# Side-chain swaps in a nanobody directed at ATPase P

The target is ATPase P from Betaproteobacteria, possibly a single domain of it.

Target sequence: MTVCEFGIIGMRDEQCLRTVTNAIQDLPGITHVEITLASGRATIEFGTFVSEADIRQAVEDAGFATE

Starting nanobody, numbered sequentially along the chain: QVKLQESGGGLVQPGGSLRLSCASSVPVSILEGIGWYRQAPGKQRELVAGILNDGDTKYADSVKGRFTISRDDAKNTVFLQMNSLTTEDTAVYYCNAELRGDDTLSFYWGQGTQVTVSS

Folding the sequences together gives this model.
Amino acid sequence: MTVCEFGIIGMRDEQCLRTVTNAIQDLPGITHVEITLASGRATIEFGTFVSEADIRQAVEDAGFATE
Amino acid sequence: QVKLQESGGGLVQPGGSLRLSCASSVPVSILEGIGWYRQAPGKQRELVAGILNDGDTKYADSVKGRFTISRDDAKNTVFLQMNSLTTEDTAVYYCNAELRGDDTLSFYWGQGTQVTVSS
């Protein structure tokens, strides 16, 4: 069980927040997603079949940059 | 924070019924929503049924009239009654809960319970 934190750029409203959250949740082994809209901070809990890089890629594929 | 545990899955013949349970480590009444998703082999996870904190329910078109979601606040548990099952209902069923803060959205997933409809 691993936790990562990173920033997400470009989320403007709740629709963006749900889009990013859904992109992350589609990955195997995600157990918790917490994203704060104003700060852009994401905290993700996941298992051994996914990496922080995979999570960041899913966010970027959804149209949002990561920092 | 929030832990979800599914139970009630299994093997059942077409036309049969199952009742799934999702036990929450927190009161269901504090959640923005809680419900069930399913994922069949080779397919994306899809919403099956959800119940919001105001009591409103949502169902996928494919299950309307056959599935009923309910909650028991005293037991911190949500149920999915599945009737008239077909092989198309075969999937892993996941409980999912949404918790909302001021500007924060959090989602929690259970580990899933297998439902297999087979003759």
């Amino acid at each position: 069980m691993t936790v990562c934190e990173f920033g997400i750029i470009g989320m403007r409203d709740e629709q963006c927040l749900r889009t990013v959250t859904n992109a992350i949740q589609d990955l195997p082994g995600i157990t918790h997603v917490e994203i704060t809209l104003a700060s852009g901070r994401a905290t993700i809990e996941f298992g051994t079949f996914v990496s922080e890089a995979d999570i960041r890629q899913a966010v970027e594929d959804a149209g949002f940059a990561t920092e | 924070q929030v832990k979800l545990q599914e139970s009630g899955g299994g093997l059942v013949q077409p036309g049969g019924s199952l009742r799934l349970s999702c036990a929450s480590s927190v009161p269901v009444s504090i959640l923005e929503g809680i419900g069930w998703y399913r994922q069949a082999p080779g397919k994306q996870r899809e919403l099956v049924a959800g119940i919001l904190n105001d009591g409103d329910t949502k169902y996928a078109d494919s299950v309307k009239g056959r599935f009923t979601i309910s909650r028991d606040d005293a037991k911190n548990t949500v149920f999915l009654q599945m009737n008239s099952l077909t092989t198309e209902d075969t999937a892993v069923y996941y409980c999912n809960a949404e918790l909302r803060g001021d500007d924060t959205l959090s989602f929690y997933w259970g580990q899933g319970t297998q439902v297999t409809v087979s003759s």

All structures here are predicted, and the binding outcomes are computed from them rather than measured.

## Mutant 1: L105→F

Binder L105, in CDR3, rests against target helix residues L17 and R18 and shares a backbone hydrogen bond with target I35. The L105→F mutant is predicted to be less able to bind, so the starting design remains the incumbent. No reliable pose emerges; the larger ring may fit poorly between helix and strand.

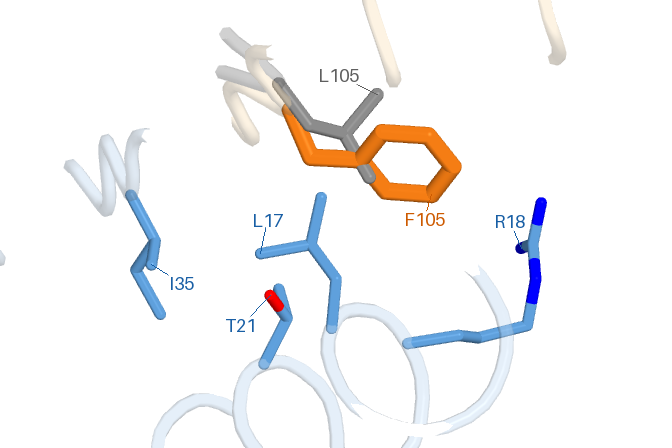
L105→F, with the old side chain gray, the new one orange, and target L17, R18, T21 and I35 blue. These views use one predicted model apiece and draw its polar contacts as dashes; only those that persist from model to model count as bonds in the text.

## Mutant 2: L31→F and R100→E

Binder L31, in CDR1, has no steady contact with the target. R100, in CDR3, forms a salt bridge with target E14 but lies near the positive target R18. The predicted effect on binding is favorable, and both swaps are kept.

F31 also makes no lasting contact, while E100 bridges to target R18 and sits near the like charge of E14. R18, already paired with binder E98, may be the more valuable partner, although neither swap is tested alone.

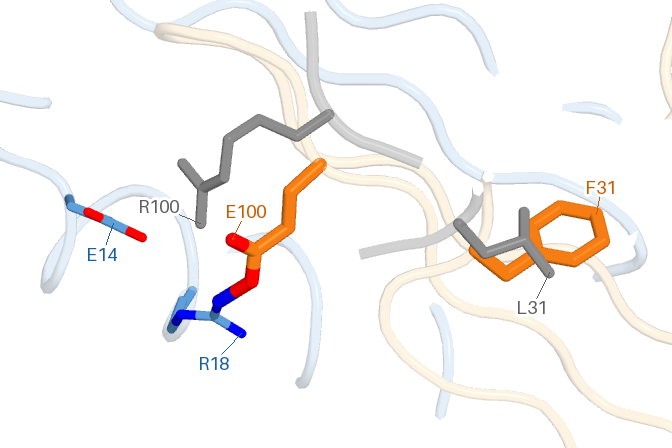
R100→E and L31→F, with target E14 and R18.

## Mutant 3: D102→G and F107→S

In CDR3, D102 has no regular partner, whereas F107 lies against target T21 and Q25 and pairs with the backbone of target V33. For binding, these swaps are expected to be detrimental, and they are dropped. The mutant cannot be placed with confidence. Serine plausibly removes nonpolar cover from the target helix, though the two swaps are not separated.

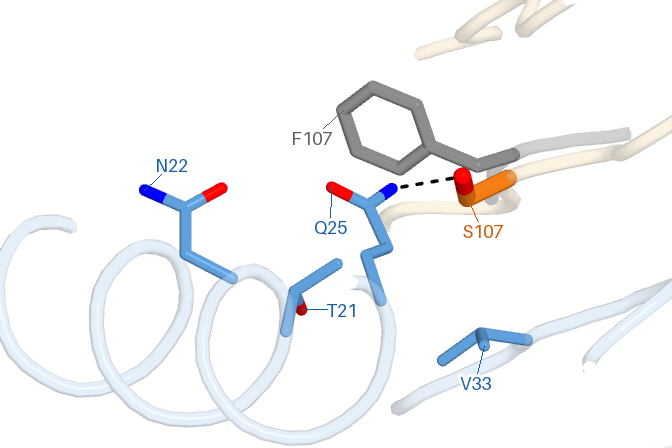
F107→S, with target T21, N22, Q25 and V33.

## Mutant 4: D103→N, L105→F and F107→E

Binder D103 hydrogen-bonds to the target loop backbone at L37 and A38. L105 touches target L17, R18 and T21, and F107 touches target T21 and Q25. With these CDR3 swaps, the binder is predicted to bind far more loosely, and the incumbent stands.

No dependable pose results. L105→F is already unfavorable alone, and a carboxylate at the packing position 107 may add to the cost.

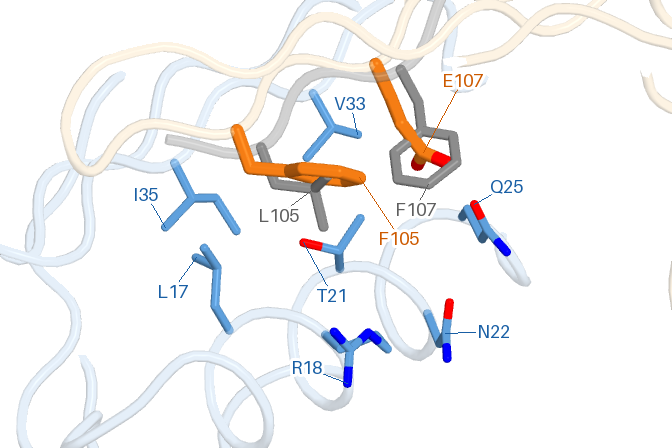
L105→F and F107→E, with target L17, R18, T21, N22, Q25, V33 and I35.

## Mutant 5: F107→Q

The binder ring that covers target T21 and Q25 gives way to an amide. The computed verdict is a large loss, and F107 stays. The binding geometry is uncertain, but this single swap suggests that the site disfavors a polar side chain, even a long, uncharged one.

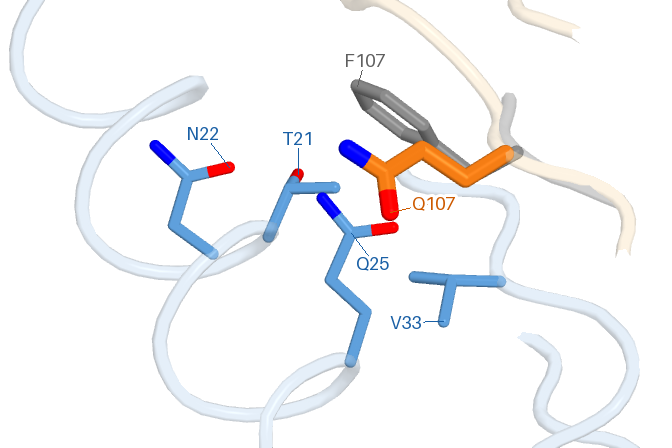
F107→Q laid onto the incumbent's pose, with target T21, N22, Q25 and V33.

## Mutant 6: E100→D and Y108→L

Binder E100 bridges to target R18, while Y108, also in CDR3, leans on target H32 and hydrogen-bonds to it. Set against the incumbent, the mutant shows far inferior predicted binding and is discarded. Without a trustworthy pose, either aspartate's shorter reach or the change beside target H32 could be responsible.

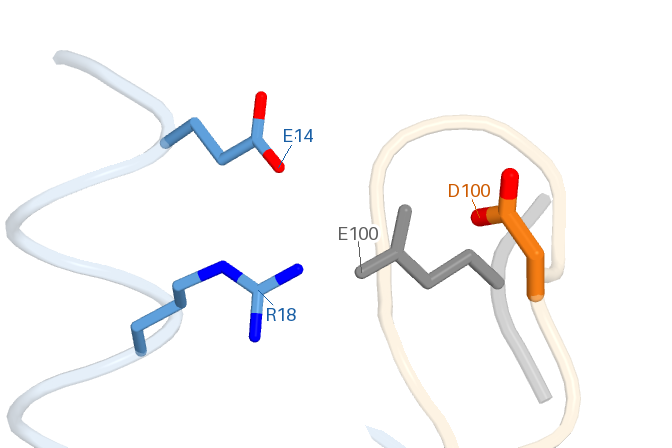
E100→D laid onto the incumbent's pose, with target E14 and R18.

## Mutant 7: Y108→L

Binder Y108, the partner of target H32, is now replaced alone. The swap is predicted to leave the binder far less able to bind, and it is not kept. Again no reliable pose emerges. Leucine's branched shape may suit this strand surface poorly. Since it suffices for a large loss, the effect of E100→D remains unknown.

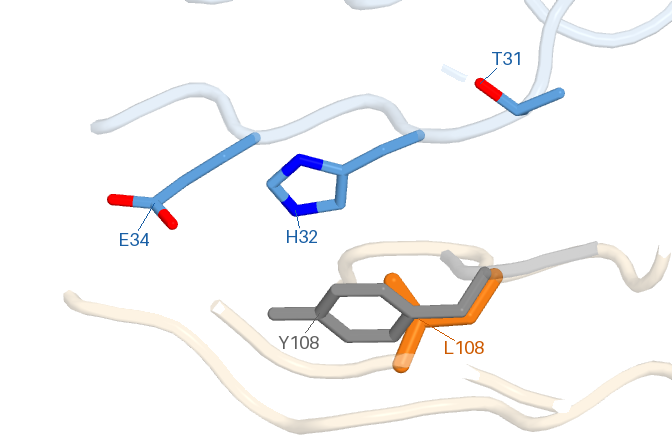
Y108→L laid onto the incumbent's pose, with target T31, H32 and E34.

## Mutant 8: Y108→F

This swap removes only the hydroxyl from the binder tyrosine that touches and hydrogen-bonds to target H32. Its modelled effect on binding is about neutral, and Y108 stays. F108 still lies against the histidine without the hydrogen bond, which therefore seems dispensable while the ring remains.

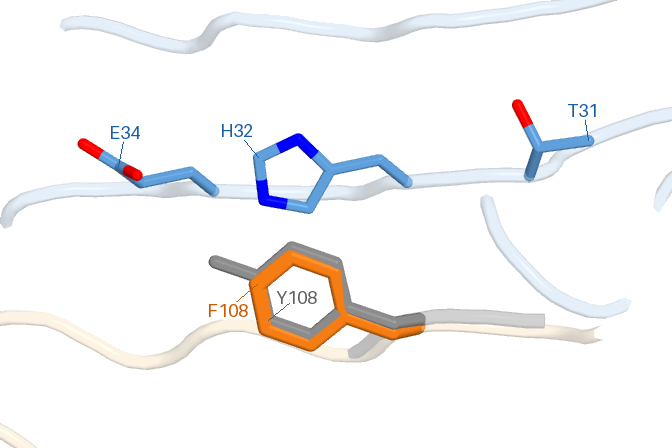
Y108→F, with target T31, H32 and E34.

## Mutant 9: F107→V

Binder F107, against target T21 and Q25, becomes a smaller, β-branched residue. For binding, F107→V is predicted to be beneficial, and it joins the incumbent.

V107 keeps the backbone bond to target V33 but gives up the ring's helix contacts, and binder S106 gains a hydrogen bond to target E34. Valine is nonpolar and favors extended backbones, so it may steady the strand pairing in a way that serine, glutamate and glutamine do not.

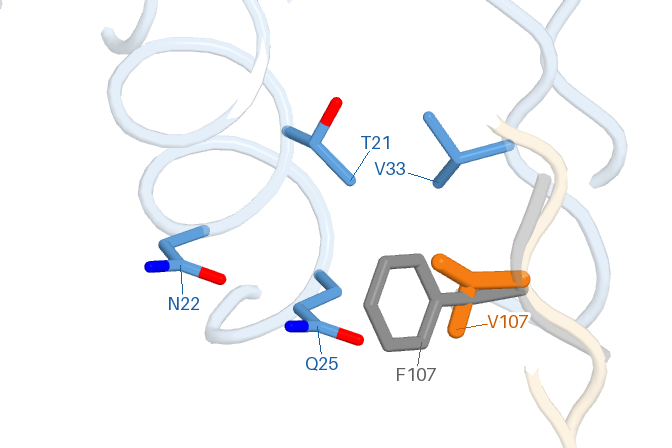
F107→V, with target T21, N22, Q25 and V33.

## Mutant 10: E100→K and S106→A

In CDR3, E100 pairs with target R18, and S106 hydrogen-bonds to target E34. Once both are swapped, the binder is expected to bind far more loosely, so neither change is kept. No pose is convincing. Lysine may repel target R18, and alanine lacks the hydroxyl, but their shares of the loss are unknown.

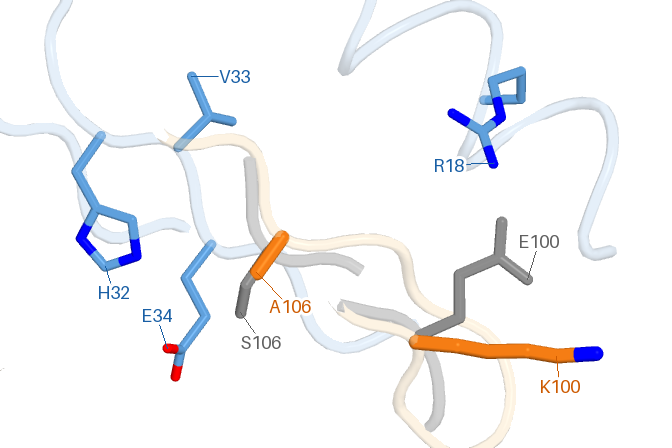
S106→A and E100→K laid onto the incumbent's pose, with target R18, H32, V33 and E34.

## Mutant 11: S29→T and G33→A

Binder S29 and G33 lie in CDR1, and neither touches the target consistently. The computed verdict is a gain, and both swaps carry forward. The new residues make no steady contact either, so contacts do not explain the result. One or both may help to order the binder's loops.

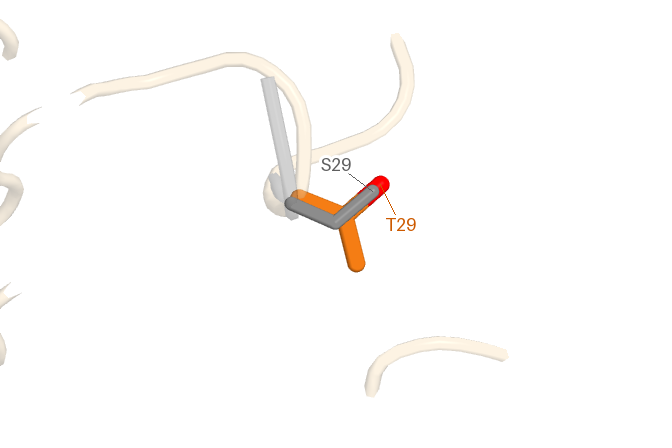
S29→T, with no target residue near enough to draw.

## Mutant 12: S106→L

Binder S106 offers its hydroxyl to target E34. Compared with the incumbent, the leucine mutant has inferior predicted binding and is set aside.

L106 lies against target H32 and E34. Binder T104 shifts its packing from target E34 to T36, and target H32 gains a hydrogen bond from the V107 backbone while losing that from Y108. The added bulk apparently fails to repay the disturbed polar contacts.

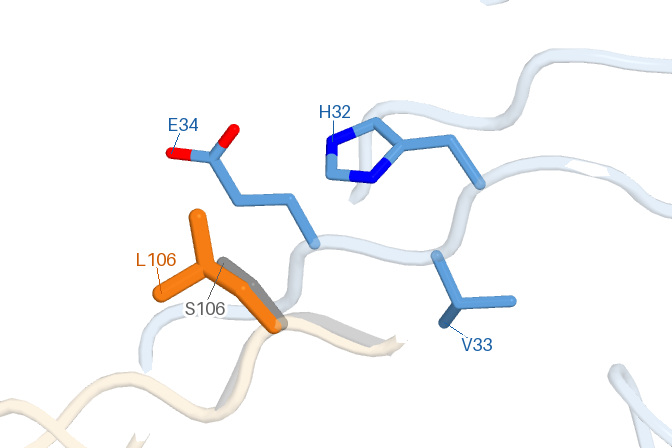
S106→L, with target H32, V33 and E34.

## Mutant 13: N53→S, K58→T and D102→G

Binder N53 and K58, in CDR2, and D102, in CDR3, all lack persistent target contacts. The mutant is predicted to be better able to bind and becomes the incumbent. Its new residues also lack such contacts, leaving the gain unexplained. Glycine might ease the turn before D103, but no single swap can be credited.

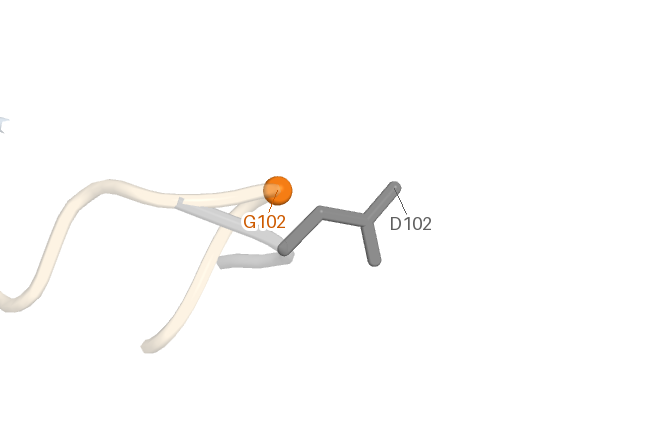
D102→G, with no target residue within drawing range.

## Mutant 14: G101→R

Binder G101, in CDR3, has no stable partner on the target. The computed effect of G101→R on binding is favorable, and it is retained. R101 finds no stable partner either. Long-range attraction to the net-negative target or an altered loop shape is possible, but the contacts show neither.

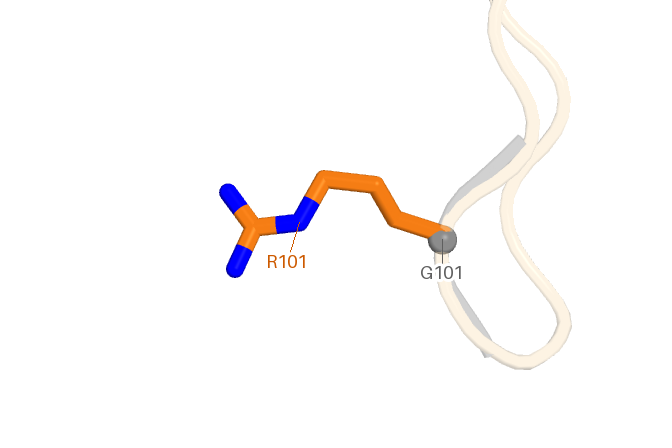
G101→R, with no target residue close enough to show.

## Mutant 15: Y108→N

The binder tyrosine that rests on and bonds to target H32 becomes a small amide. For binding, Y108→N is predicted to be roughly neutral, and the incumbent is unchanged.

N108 hydrogen-bonds to target H32 without packing against it, and binder S106 loses its bond to target E34. Taken with phenylalanine, this suggests that a ring or an amide can serve here, whereas leucine offers neither.

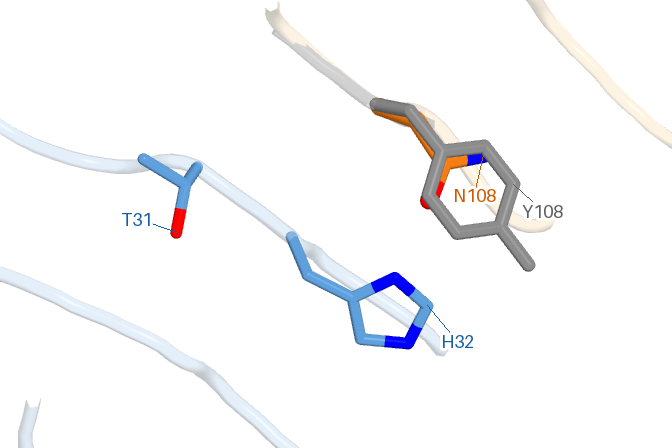
Y108→N, with target T31 and H32.

## Mutant 16: E100→W and S106→R

Binder E100 bridges to target R18 near E14, and S106 bonds to target E34. With both swaps in place, the binder is modelled as binding more loosely, and they are dropped.

W100 lies against target E14 and L17, while R106 touches target H32 and forms a salt bridge with E34. Target H32 again trades its Y108 hydrogen bond for one to the V107 backbone. Target R18 loses both the E100 bridge and its contact with binder L105, which may outweigh the additions.

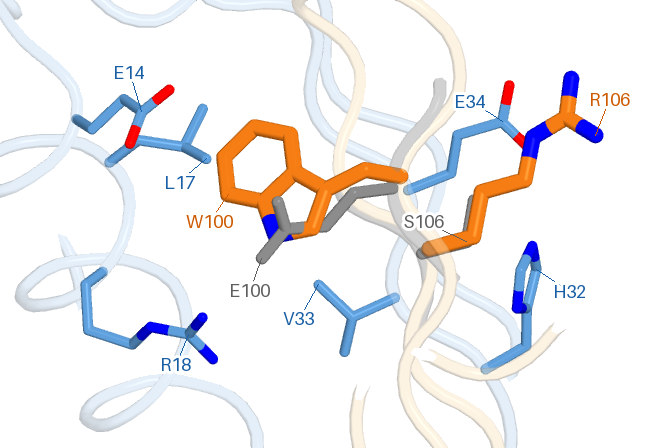
S106→R and E100→W, with target E14, L17, R18, H32, V33 and E34.

## Mutant 17: D103→V

Binder D103 touches target L37, pairs with its backbone, and hydrogen-bonds to the backbone of target A38. The predicted verdict on D103→V is a large loss, so aspartate stays. V103 retains only the backbone bond to L37. The target loop probably needs a side-chain hydrogen-bond acceptor, which valine cannot supply.

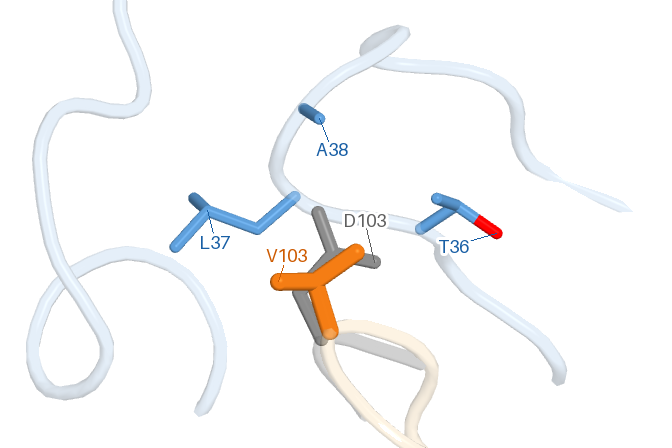
D103→V, with target T36, L37 and A38.

## Mutant 18: S106→D and Y108→T

Binder S106 and Y108 engage target E34 and H32, respectively. Against the incumbent, the mutant's computed binding is far inferior, and it is discarded.

T108 keeps only a hydrogen bond to target H32, and D106 lies against target H32 and E34. Repulsion between D106 and E34 is a likely contributor, despite a new salt bridge from binder R101 to that glutamate, but threonine's part is not isolated.

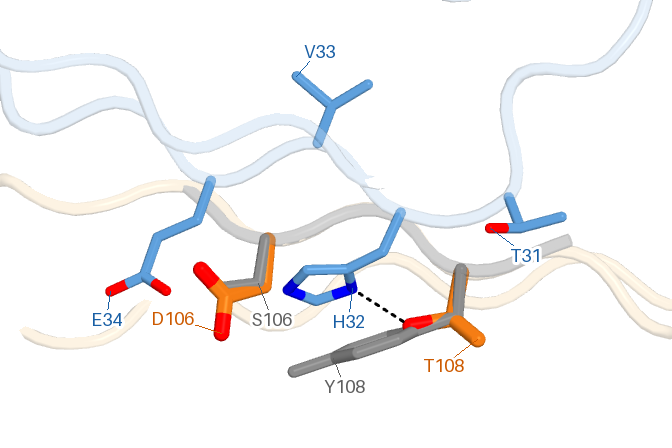
S106→D and Y108→T, with target T31, H32, V33 and E34.

## Mutant 19: N96→D and Y108→R

Binder N96, at the base of CDR3, only grazes target Q25, and Y108 engages target H32. These swaps are expected to leave the binder far less able to bind, and neither is kept.

R108 preserves both kinds of H32 contact and bridges to target E45, but binder K3 loses its own bridge there. D96 has no steady contact, binder W109 loses its hydrogen bond to target Q25, and S106 moves its bond from target E34 to H32. The new bridge seems merely to replace an old one, and either swap could drive the loss.

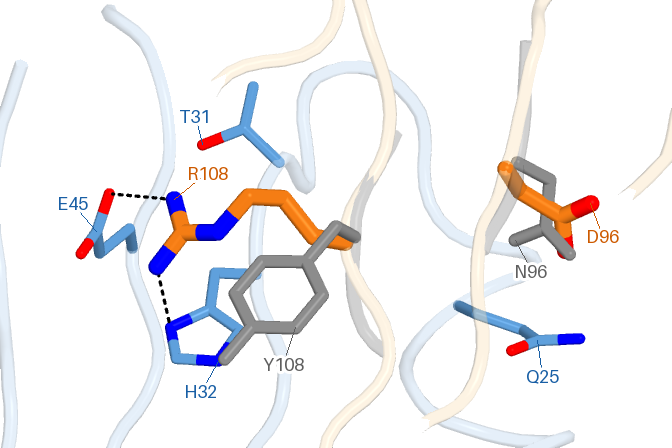
Y108→R and N96→D, with target Q25, T31, H32 and E45.

## Final design

The best design overall is mutant 14, which carries S29→T, L31→F, G33→A, N53→S, K58→T, R100→E, G101→R, D102→G and F107→V. It is predicted to bind far better than the starting nanobody, with a confidently modelled interface.

Final sequence: QVKLQESGGGLVQPGGSLRLSCASSVPVTIFEAIGWYRQAPGKQRELVAGILSDGDTTYADSVKGRFTISRDDAKNTVFLQMNSLTTEDTAVYYCNAELERGDTLSVYWGQGTQVTVSS

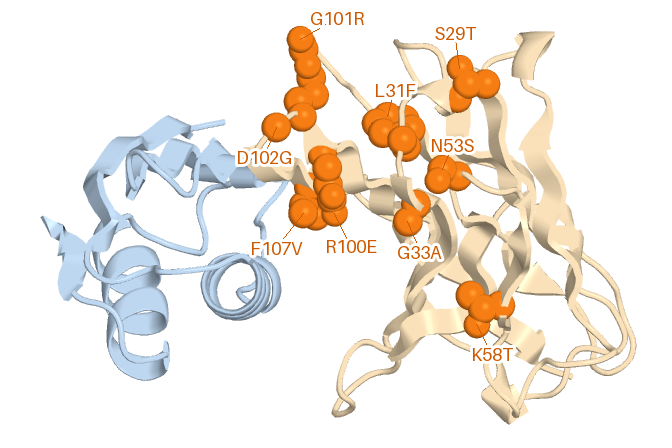
The final complex, with the target pale blue, the binder pale orange, and side chains that differ from the start as orange spheres.

## What the target wants

The predictions favor a binder strand running along the target's own, with the backbones of binder 103, 105, 107 and 109 pairing with target L37, I35, V33 and T31. Toward the target helix, they favor modest nonpolar side chains: leucine at 105 and valine at 107, both touching target T21 in the final model.

The favored polar residues are aspartate at 103 for the target A38 backbone, serine at 106 for target E34, and tyrosine, phenylalanine or asparagine at 108 for target H32. Glutamate at 100 appears useful beside E98 for target R18, although it is never varied alone. Binder T104 and framework K3, R45 and W109 add contacts that no swap tests directly. Gains also arise without steady target contact, as with arginine at 101.

The predictions argue against valine at 103, phenylalanine at 105, glutamine at 107, and leucine at 106 or 108. Less certainly, because the evidence comes from combined swaps, they also disfavor other polar residues at 107, a charge at 106, and giving up the acid at 100.